# A nanobody on the helical face of AcpK

The surface this nanobody covers is a mostly helical patch, mixing hydrophobic and acidic side chains, with a loop at its edge. It belongs to AcpK, a polyketide biosynthesis acyl-carrier protein from Actinomycetes.

Target sequence: MTAPRPPRGGRAEVERAILAAVAEIVPGVARADITADKHLRDLGADSVDRVEIILSVLDRLGVREPLASFSDLPNIGALTEFLYERMGK

Starting nanobody: QVQLQESGGGLVQPGGSLRLSCAASGLTFRDYIMGWFRQAPGKEREFVAMIQRSDGSTDYADSVKGRFTISRDNGKNTVYLQMDSLKPEDTAVYYCAALLFARYGGLLKRKSDSWGQGTQVTVSS

Folding the sequences together gives this model.
Amino acid sequence: MTAPRPPRGGRAEVERAILAAVAEIVPGVARADITADKHLRDLGADSVDRVEIILSVLDRLGVREPLASFSDLPNIGALTEFLYERMGK
Amino acid sequence: QVQLQESGGGLVQPGGSLRLSCAASGLTFRDYIMGWFRQAPGKEREFVAMIQRSDGSTDYADSVKGRFTISRDNGKNTVYLQMDSLKPEDTAVYYCAALLFARYGGLLKRKSDSWGQGTQVTVSS
Repeated sequence: MTAPRPPRGGRAEVERAILAAVAEIVPGVARADITADKHLRDLGADSVDRVEIILSVLDRLGVREPLASFSDLPNIGALTEFLYERMGK
Repeated sequence: QVQLQESGGGLVQPGGSLRLSCAASGLTFRDYIMGWFRQAPGKEREFVAMIQRSDGSTDYADSVKGRFTISRDNGKNTVYLQMDSLKPEDTAVYYCAALLFARYGGLLKRKSDSWGQGTQVTVSS
């Protein structure tokens, strides 16, 4: 017996949180450019912007996770999966 | 006007220790998340350590975890970075940051940030 697949709203909620944070915090980025294959630095986010984005997303999703957990994630897709897994705990 | 002044940098041998200080003025210090960032030549400024305003919880970059300790003294409006077991790759200009966040439209967003002029740390090879 396999566990039910997590609700689609859960992953979409993570994706929306990331999109909203990036669009608000990184000036001039087009929403169409915010794709899973991009690292936040590829969108023009400096190190402070990236800290701000992570803090904003964690707060919005109610996820408690140290900032250091995010330092080696290669792109937004990995960020989404990482956060989604922590929401499902 | 918010002003941050870093001090305590210098030249140290690998394995050595330094304690950085950042004195803040012109702000309600206890309301700010305080952090340390660093920039090596030719690299972008990177996150080192952060300490929350409320419960004093801390976060560190993986590269410094276990070696560096951030702390704050709200009575002296000062944040510290104790740096132990220093390595040549820790060589950088270290910047203190004061970050004020506010909730805006459902997002926790940086309302303001203030930075010092930096202090040089050089770990000889």

Numbering runs sequentially along each chain rather than by an antibody scheme. Every structure and outcome here comes from computation, not from measurement. Edits always name binder residues, and each round is made on the running best and compared with it. Both chains have a D59, so watch which is meant.

## CDR2 and the target loop

Round 1 makes D59N and L107F. Binder D59, in CDR2, rests against target P66 and L67 and hydrogen-bonds to the L67 backbone; binder L107, in CDR3, grazes target E24 and S56. With these edits, the predicted association seems to deteriorate. The model cannot place the binder reliably, and either edit could be responsible.

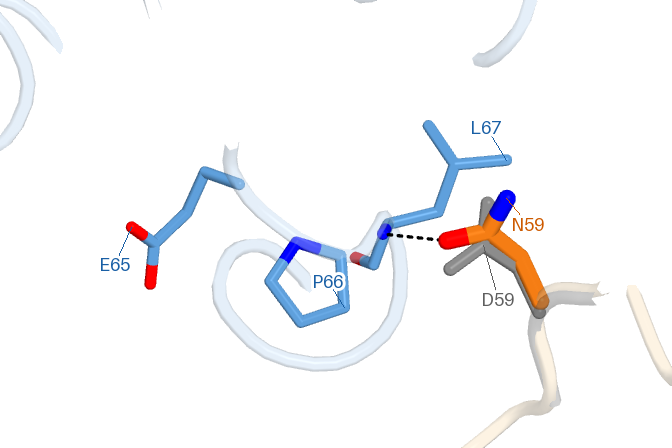
D59N near target E65, P66 and L67, with the old side chain gray, the new one orange and target residues blue. The close-ups each come from a single predicted structure, whose polar contacts are dashed; the description keeps to bonds found in a majority of the models.

Round 2 tries D59T alone, replacing the same partner of target P66 and L67. Predicted affinity stands below that of the running best. Again no dependable complex emerges. A backbone NH is a good partner for a carboxylate, and the shorter, neutral threonine probably cannot reproduce that bond.

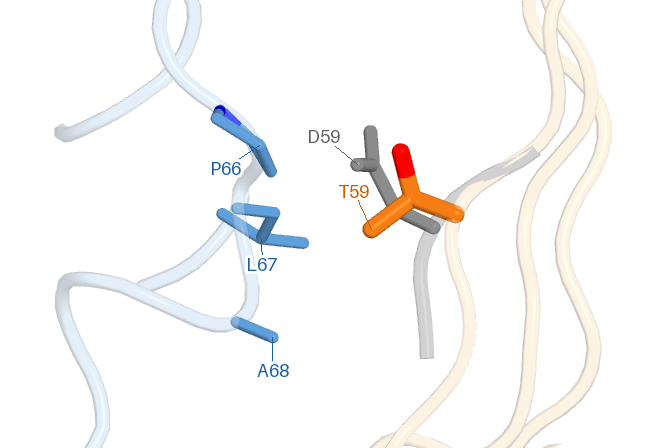
D59T beside target P66, L67 and A68.

## CDR3 against the helices

Round 3 makes K109G and K111L. Binder K109 only brushes target E24 and E52, and K111 has no lasting partner. Predicted binding improves greatly, and this becomes the running best.

The binder settles into a new position. G109 stays off the target, while L111 lies against target V48 and E52 and makes a backbone hydrogen bond to E52. Binder E44, R45 and L99 gain contact with target S47, V48 and L55 respectively, although binder R110 leaves V48. Leucine plausibly suits the hydrophobic V48 better than lysine, but the edits are not tested separately.

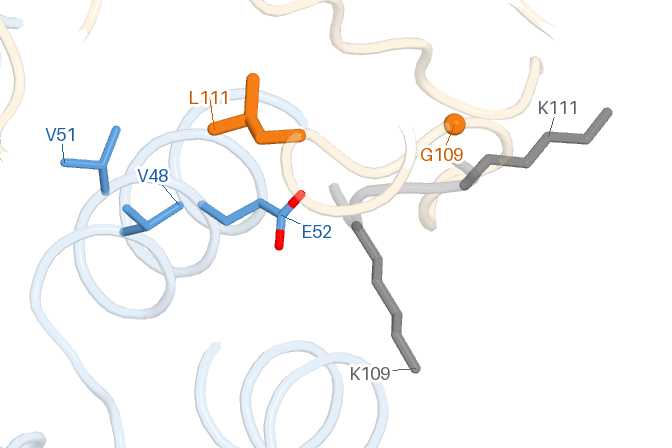
K111L and K109G near target V48, V51 and E52, with the old binder laid onto the new pose.

Round 4 makes L107V. Binder L107 now leans on target E24, I25 and E52, with a backbone hydrogen bond to E24. With this edit, the modelled association seems to improve, and valine is carried forward. V107 keeps only the E24 interactions, so the contacts do not explain the gain.

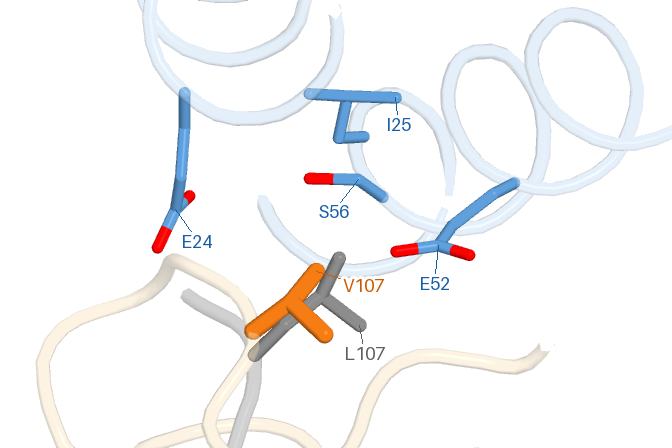
L107V among target E24, I25, E52 and S56.

Round 5 makes Q52D, Y104G and V107G. Binder Q52 and Y104 have no regular partners, while V107 touches and hydrogen-bonds to target E24. Predicted affinity stands about level with that of the running best, which stays. Binder D52 and G104 remain unengaged, and G107 only skims E24. Either the valine contact matters little or the other edits offset its loss.

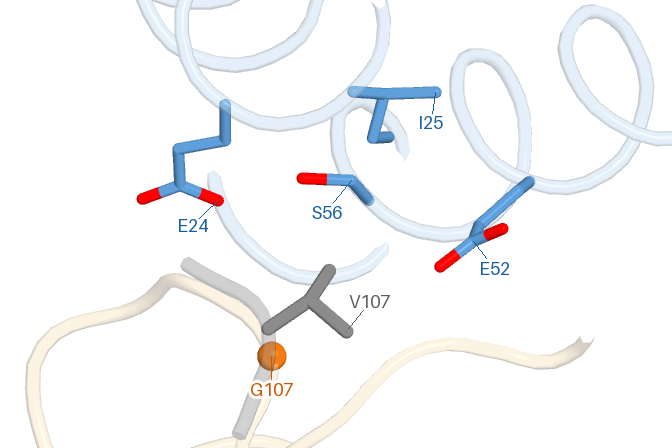
V107G with target E24, I25, E52 and S56.

Round 6 makes S57P, Y104G and V107I. Binder S57 and Y104 have no persistent contacts, and V107 again meets target E24. Computed binding improves, and all three edits enter the running best.

I107 keeps the backbone bond and side-chain contact with target E24 and also reaches I25 and E52. Salt bridges from binder E44 to target R50 and binder D55 to target R64 disappear. Isoleucine may combine valine's branching with leucine's reach. However, P57 and G104, though off the target, could contribute by shaping their loops.

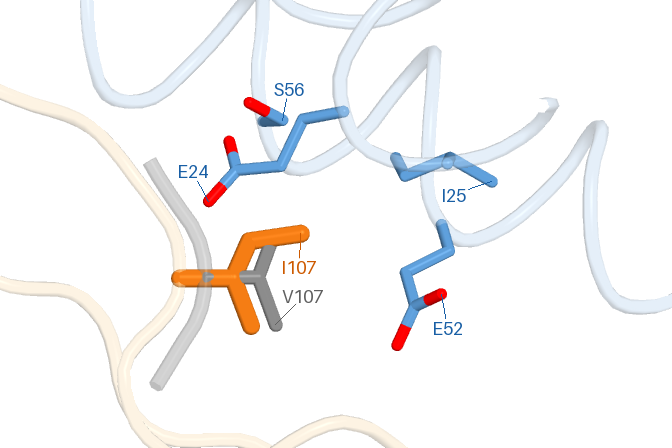
V107I alongside target E24, I25, E52 and S56.

Round 7 makes G105W, where the binder's glycine lightly touches target R60. With this edit, the predicted association seems to deteriorate. W105 finds no stable partner, and binder E44 trades its hydrogen bonds to target S47 for a salt bridge with R50. The loop may need glycine's small size or backbone freedom here.

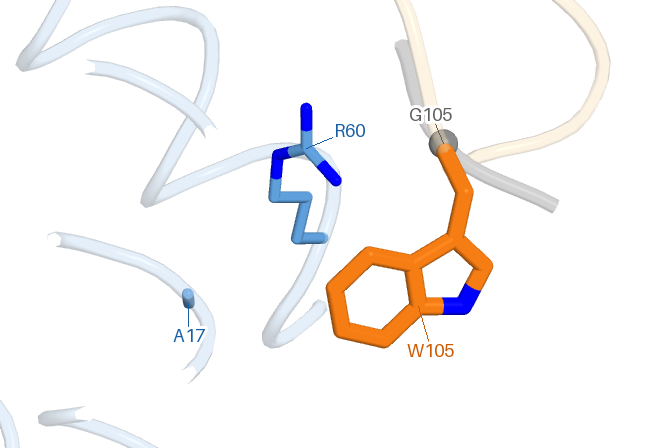
G105W near target A17 and R60.

## The target loop and the adjoining helix

Round 8 makes D59E and F101P. Binder D59 holds target P66 and L67, and binder F101 covers target L55, S56 and D59. Predicted affinity stands far below that of the running best. No trustworthy arrangement is found. Glutamate keeps the charge but may overshoot the backbone bond, while proline could distort CDR3; the two effects cannot be separated.

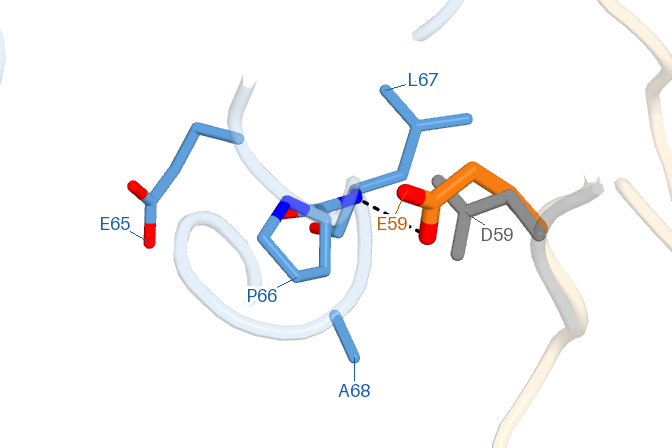
D59E beside target E65, P66, L67 and A68.

Round 9 makes D59W, G105Y and G106R. Binder D59 is bonded to the target L67 backbone, both glycines graze target R60, and G106 also grazes E24. Modelled binding worsens sharply.

The binder shifts. W59 touches target P66 and L67 without the hydrogen bond, Y105 lies on target L55, S56 and D59, and R106 meets target I25 and forms a salt bridge with E52. Among other changes, binder R53 loses its salt bridge to target D59. The new contacts apparently cannot repay what is disturbed.

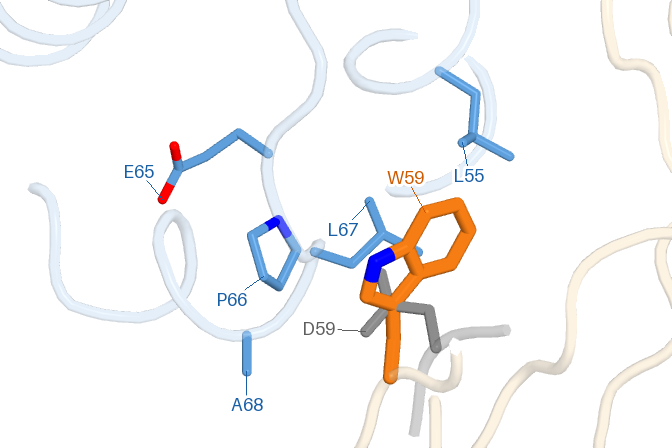
D59W with target L55, E65, P66, L67 and A68.

Round 10 makes G105W and G106A, replacing the glycines that skim target R60 and, for G106, E24. With these edits, the predicted association seems to deteriorate severely. W105 now rests on R60 and A106 brushes target E24 and S56, but binder E44, R53 and L99 lose interactions with target S47, D59 and L55 respectively. The drop exceeds that of G105W alone, suggesting that even a methyl at 106 is costly in this setting.

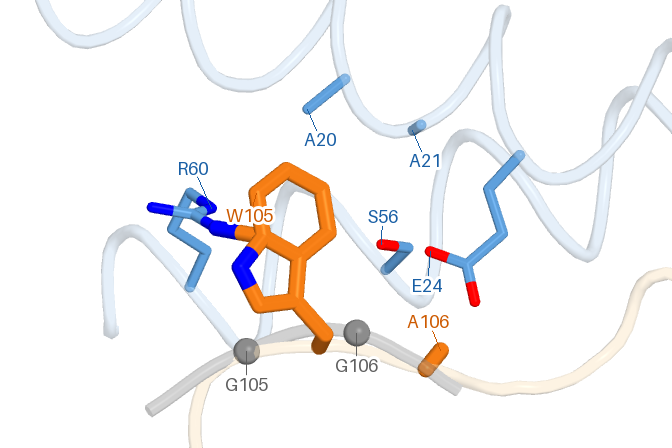
G105W and G106A near target A20, A21, E24, S56 and R60.

Round 11 makes D59I and G106D. Binder D59 engages target P66 and L67, and G106 lightly contacts target E24 and R60. Computed affinity stands far below that of the running best. I59 still touches the loop, but its side chain cannot hydrogen-bond. D106 forms a salt bridge with R60 yet sits near the like-charged E24, and binder R110 loses its bond to the target I25 backbone. Both edits plausibly cost something.

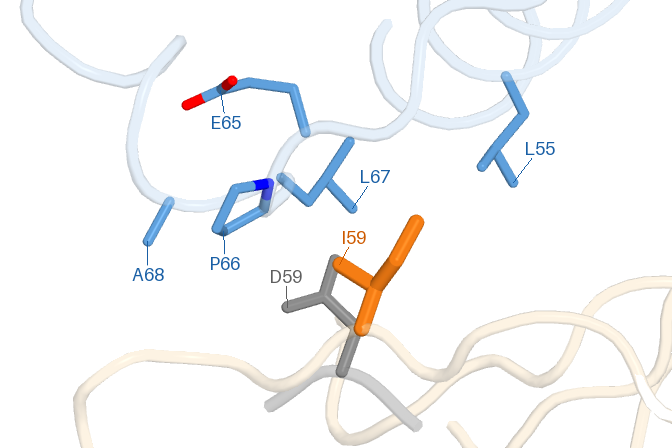
D59I beside target L55, E65, P66, L67 and A68.

## The helical face around V48, E52 and L55

Round 12 makes R53Q, G105L and L111P. Binder R53 pairs with target D59, G105 grazes target R60, and L111 lies on target V48 and E52. Predicted binding worsens greatly. The binder moves: Q53 and P111 are disengaged, L105 just reaches target D59, and binder E44 and R45 lose interactions with target S47 and V48. Glutamine lacks the charge for a salt bridge and proline lacks a backbone NH, so several causes are likely.

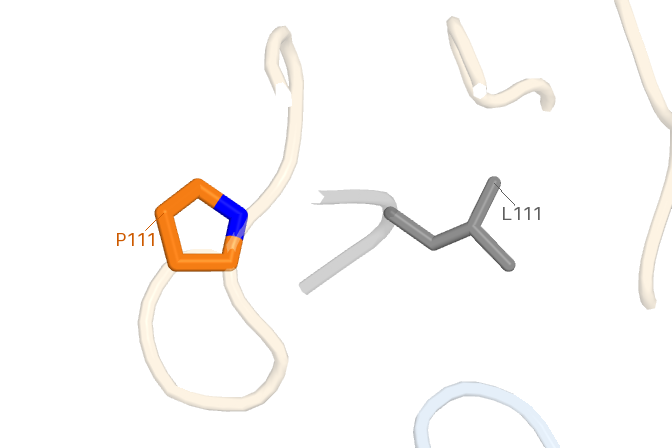
L111P, with the old binder laid onto the new pose and no target residue close enough to draw.

Round 13 makes L99N and F101I. Binder L99 sits against target E52 and L55, and F101 spans target L55, S56 and D59. With these edits, the modelled association seems to deteriorate. N99 hydrogen-bonds to E52 but leaves L55, while I101 gives up S56. Binder G105 gains backbone bonds to target S56 and D59, and binder E44 loses a bond to target S47. Polar bonds may be a poor exchange for leucine's hydrophobic cover.

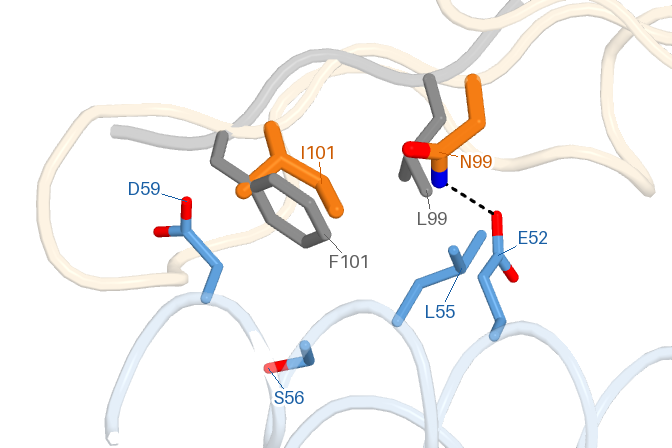
F101I and L99N among target E52, L55, S56 and D59.

Round 14 makes F101L alone, replacing the ring over target L55, S56 and D59. Predicted affinity stands roughly level with that of the running best, so phenylalanine stays. L101 leaves L55 but keeps the other contacts. The same G105 backbone bonds appear, perhaps offsetting small losses at binder E44 and I107. An aromatic ring seems optional, which hints that L99N drove the previous drop, although leucine is not isoleucine.

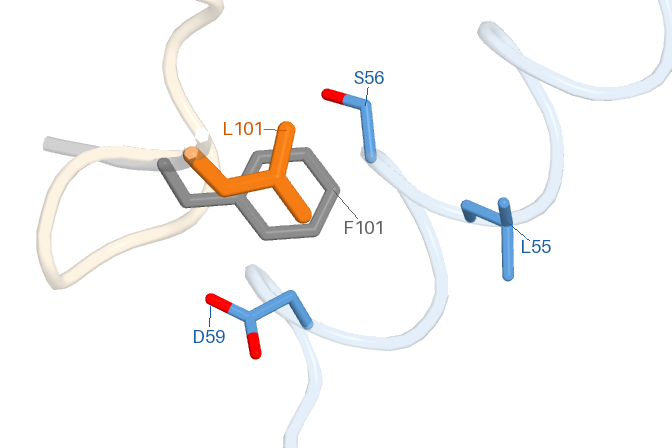
F101L against target L55, S56 and D59.

## Charged binder residues at the loop and helices

Round 15 makes D59F alone, at the binder position that touches target P66 and bonds to the L67 backbone. Computed binding worsens markedly. F59 only glances off target E65 and P66. The ring cannot supply the hydrogen bond and is probably too bulky for the aspartate's place.

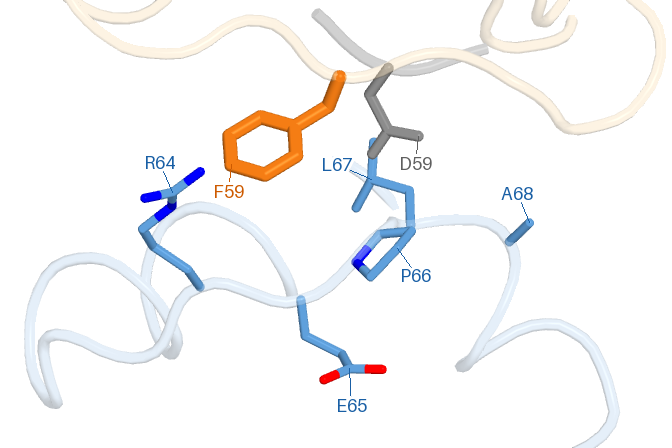
D59F near target R64, E65, P66, L67 and A68.

Round 16 makes R110F. Binder R110 forms salt bridges with target D49 and E52, lies along I25 and E52, and hydrogen-bonds to the I25 backbone. With this edit, the predicted association seems to deteriorate drastically. The model finds no convincing placement, probably because phenylalanine offers neither charge nor hydrogen-bond donors to this acidic site.

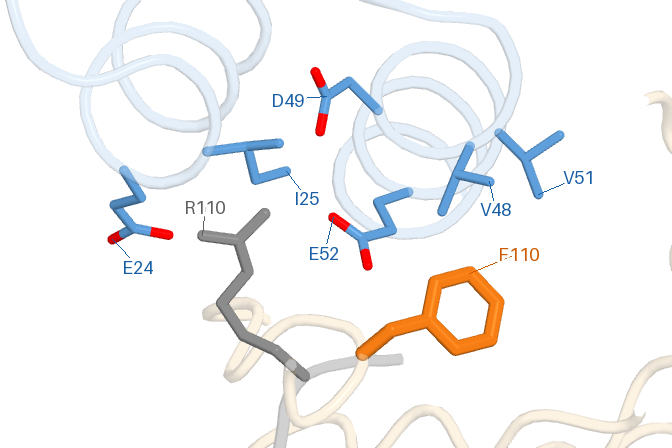
R110F with target E24, I25, V48, D49, V51 and E52.

## The whole interface

The overall best is the design from round 6, carrying S57P, Y104G, L107I, K109G and K111L relative to the start. It is predicted to bind far better than the starting nanobody, with a confidently modelled interface.

Final nanobody: QVQLQESGGGLVQPGGSLRLSCAASGLTFRDYIMGWFRQAPGKEREFVAMIQRSDGPTDYADSVKGRFTISRDNGKNTVYLQMDSLKPEDTAVYYCAALLFARGGGILGRLSDSWGQGTQVTVSS

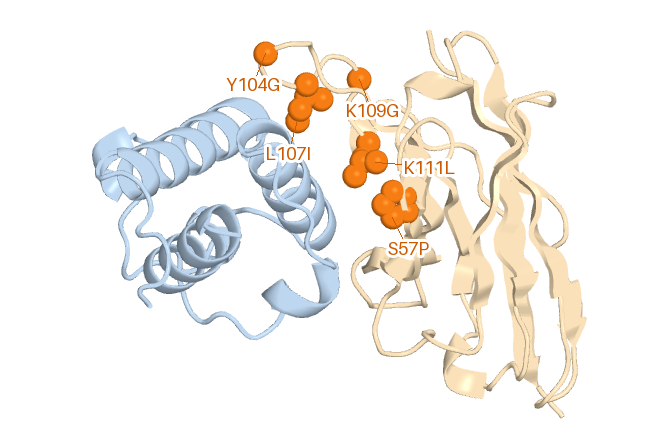
The final complex, with the target pale blue, the binder pale orange and side chains that differ from the start as orange spheres.

The predictions favor hydrophobic cover over target V48, V51, L55 and L67. Binder L111, L99 and F101 supply it from CDR3, with leucine tolerated at 101. Binder F37, F47, M50 and W115 add to it, and E44 and R45 hydrogen-bond to target S47, though none of these six is edited. A branched hydrophobic residue at binder 107 suits target E24 and I25.

Around that patch, the predictions favor precise polar partners: arginine at binder 110 for target D49 and E52, aspartate at binder 59 for the L67 backbone, and, less certainly, arginine at binder 53 for target D59. They argue against replacing binder D59 or R110, or adding side chains at binder G105 and G106. On weaker evidence from combined edits, they also disfavor a polar residue at binder 99 and proline at 101 or 111.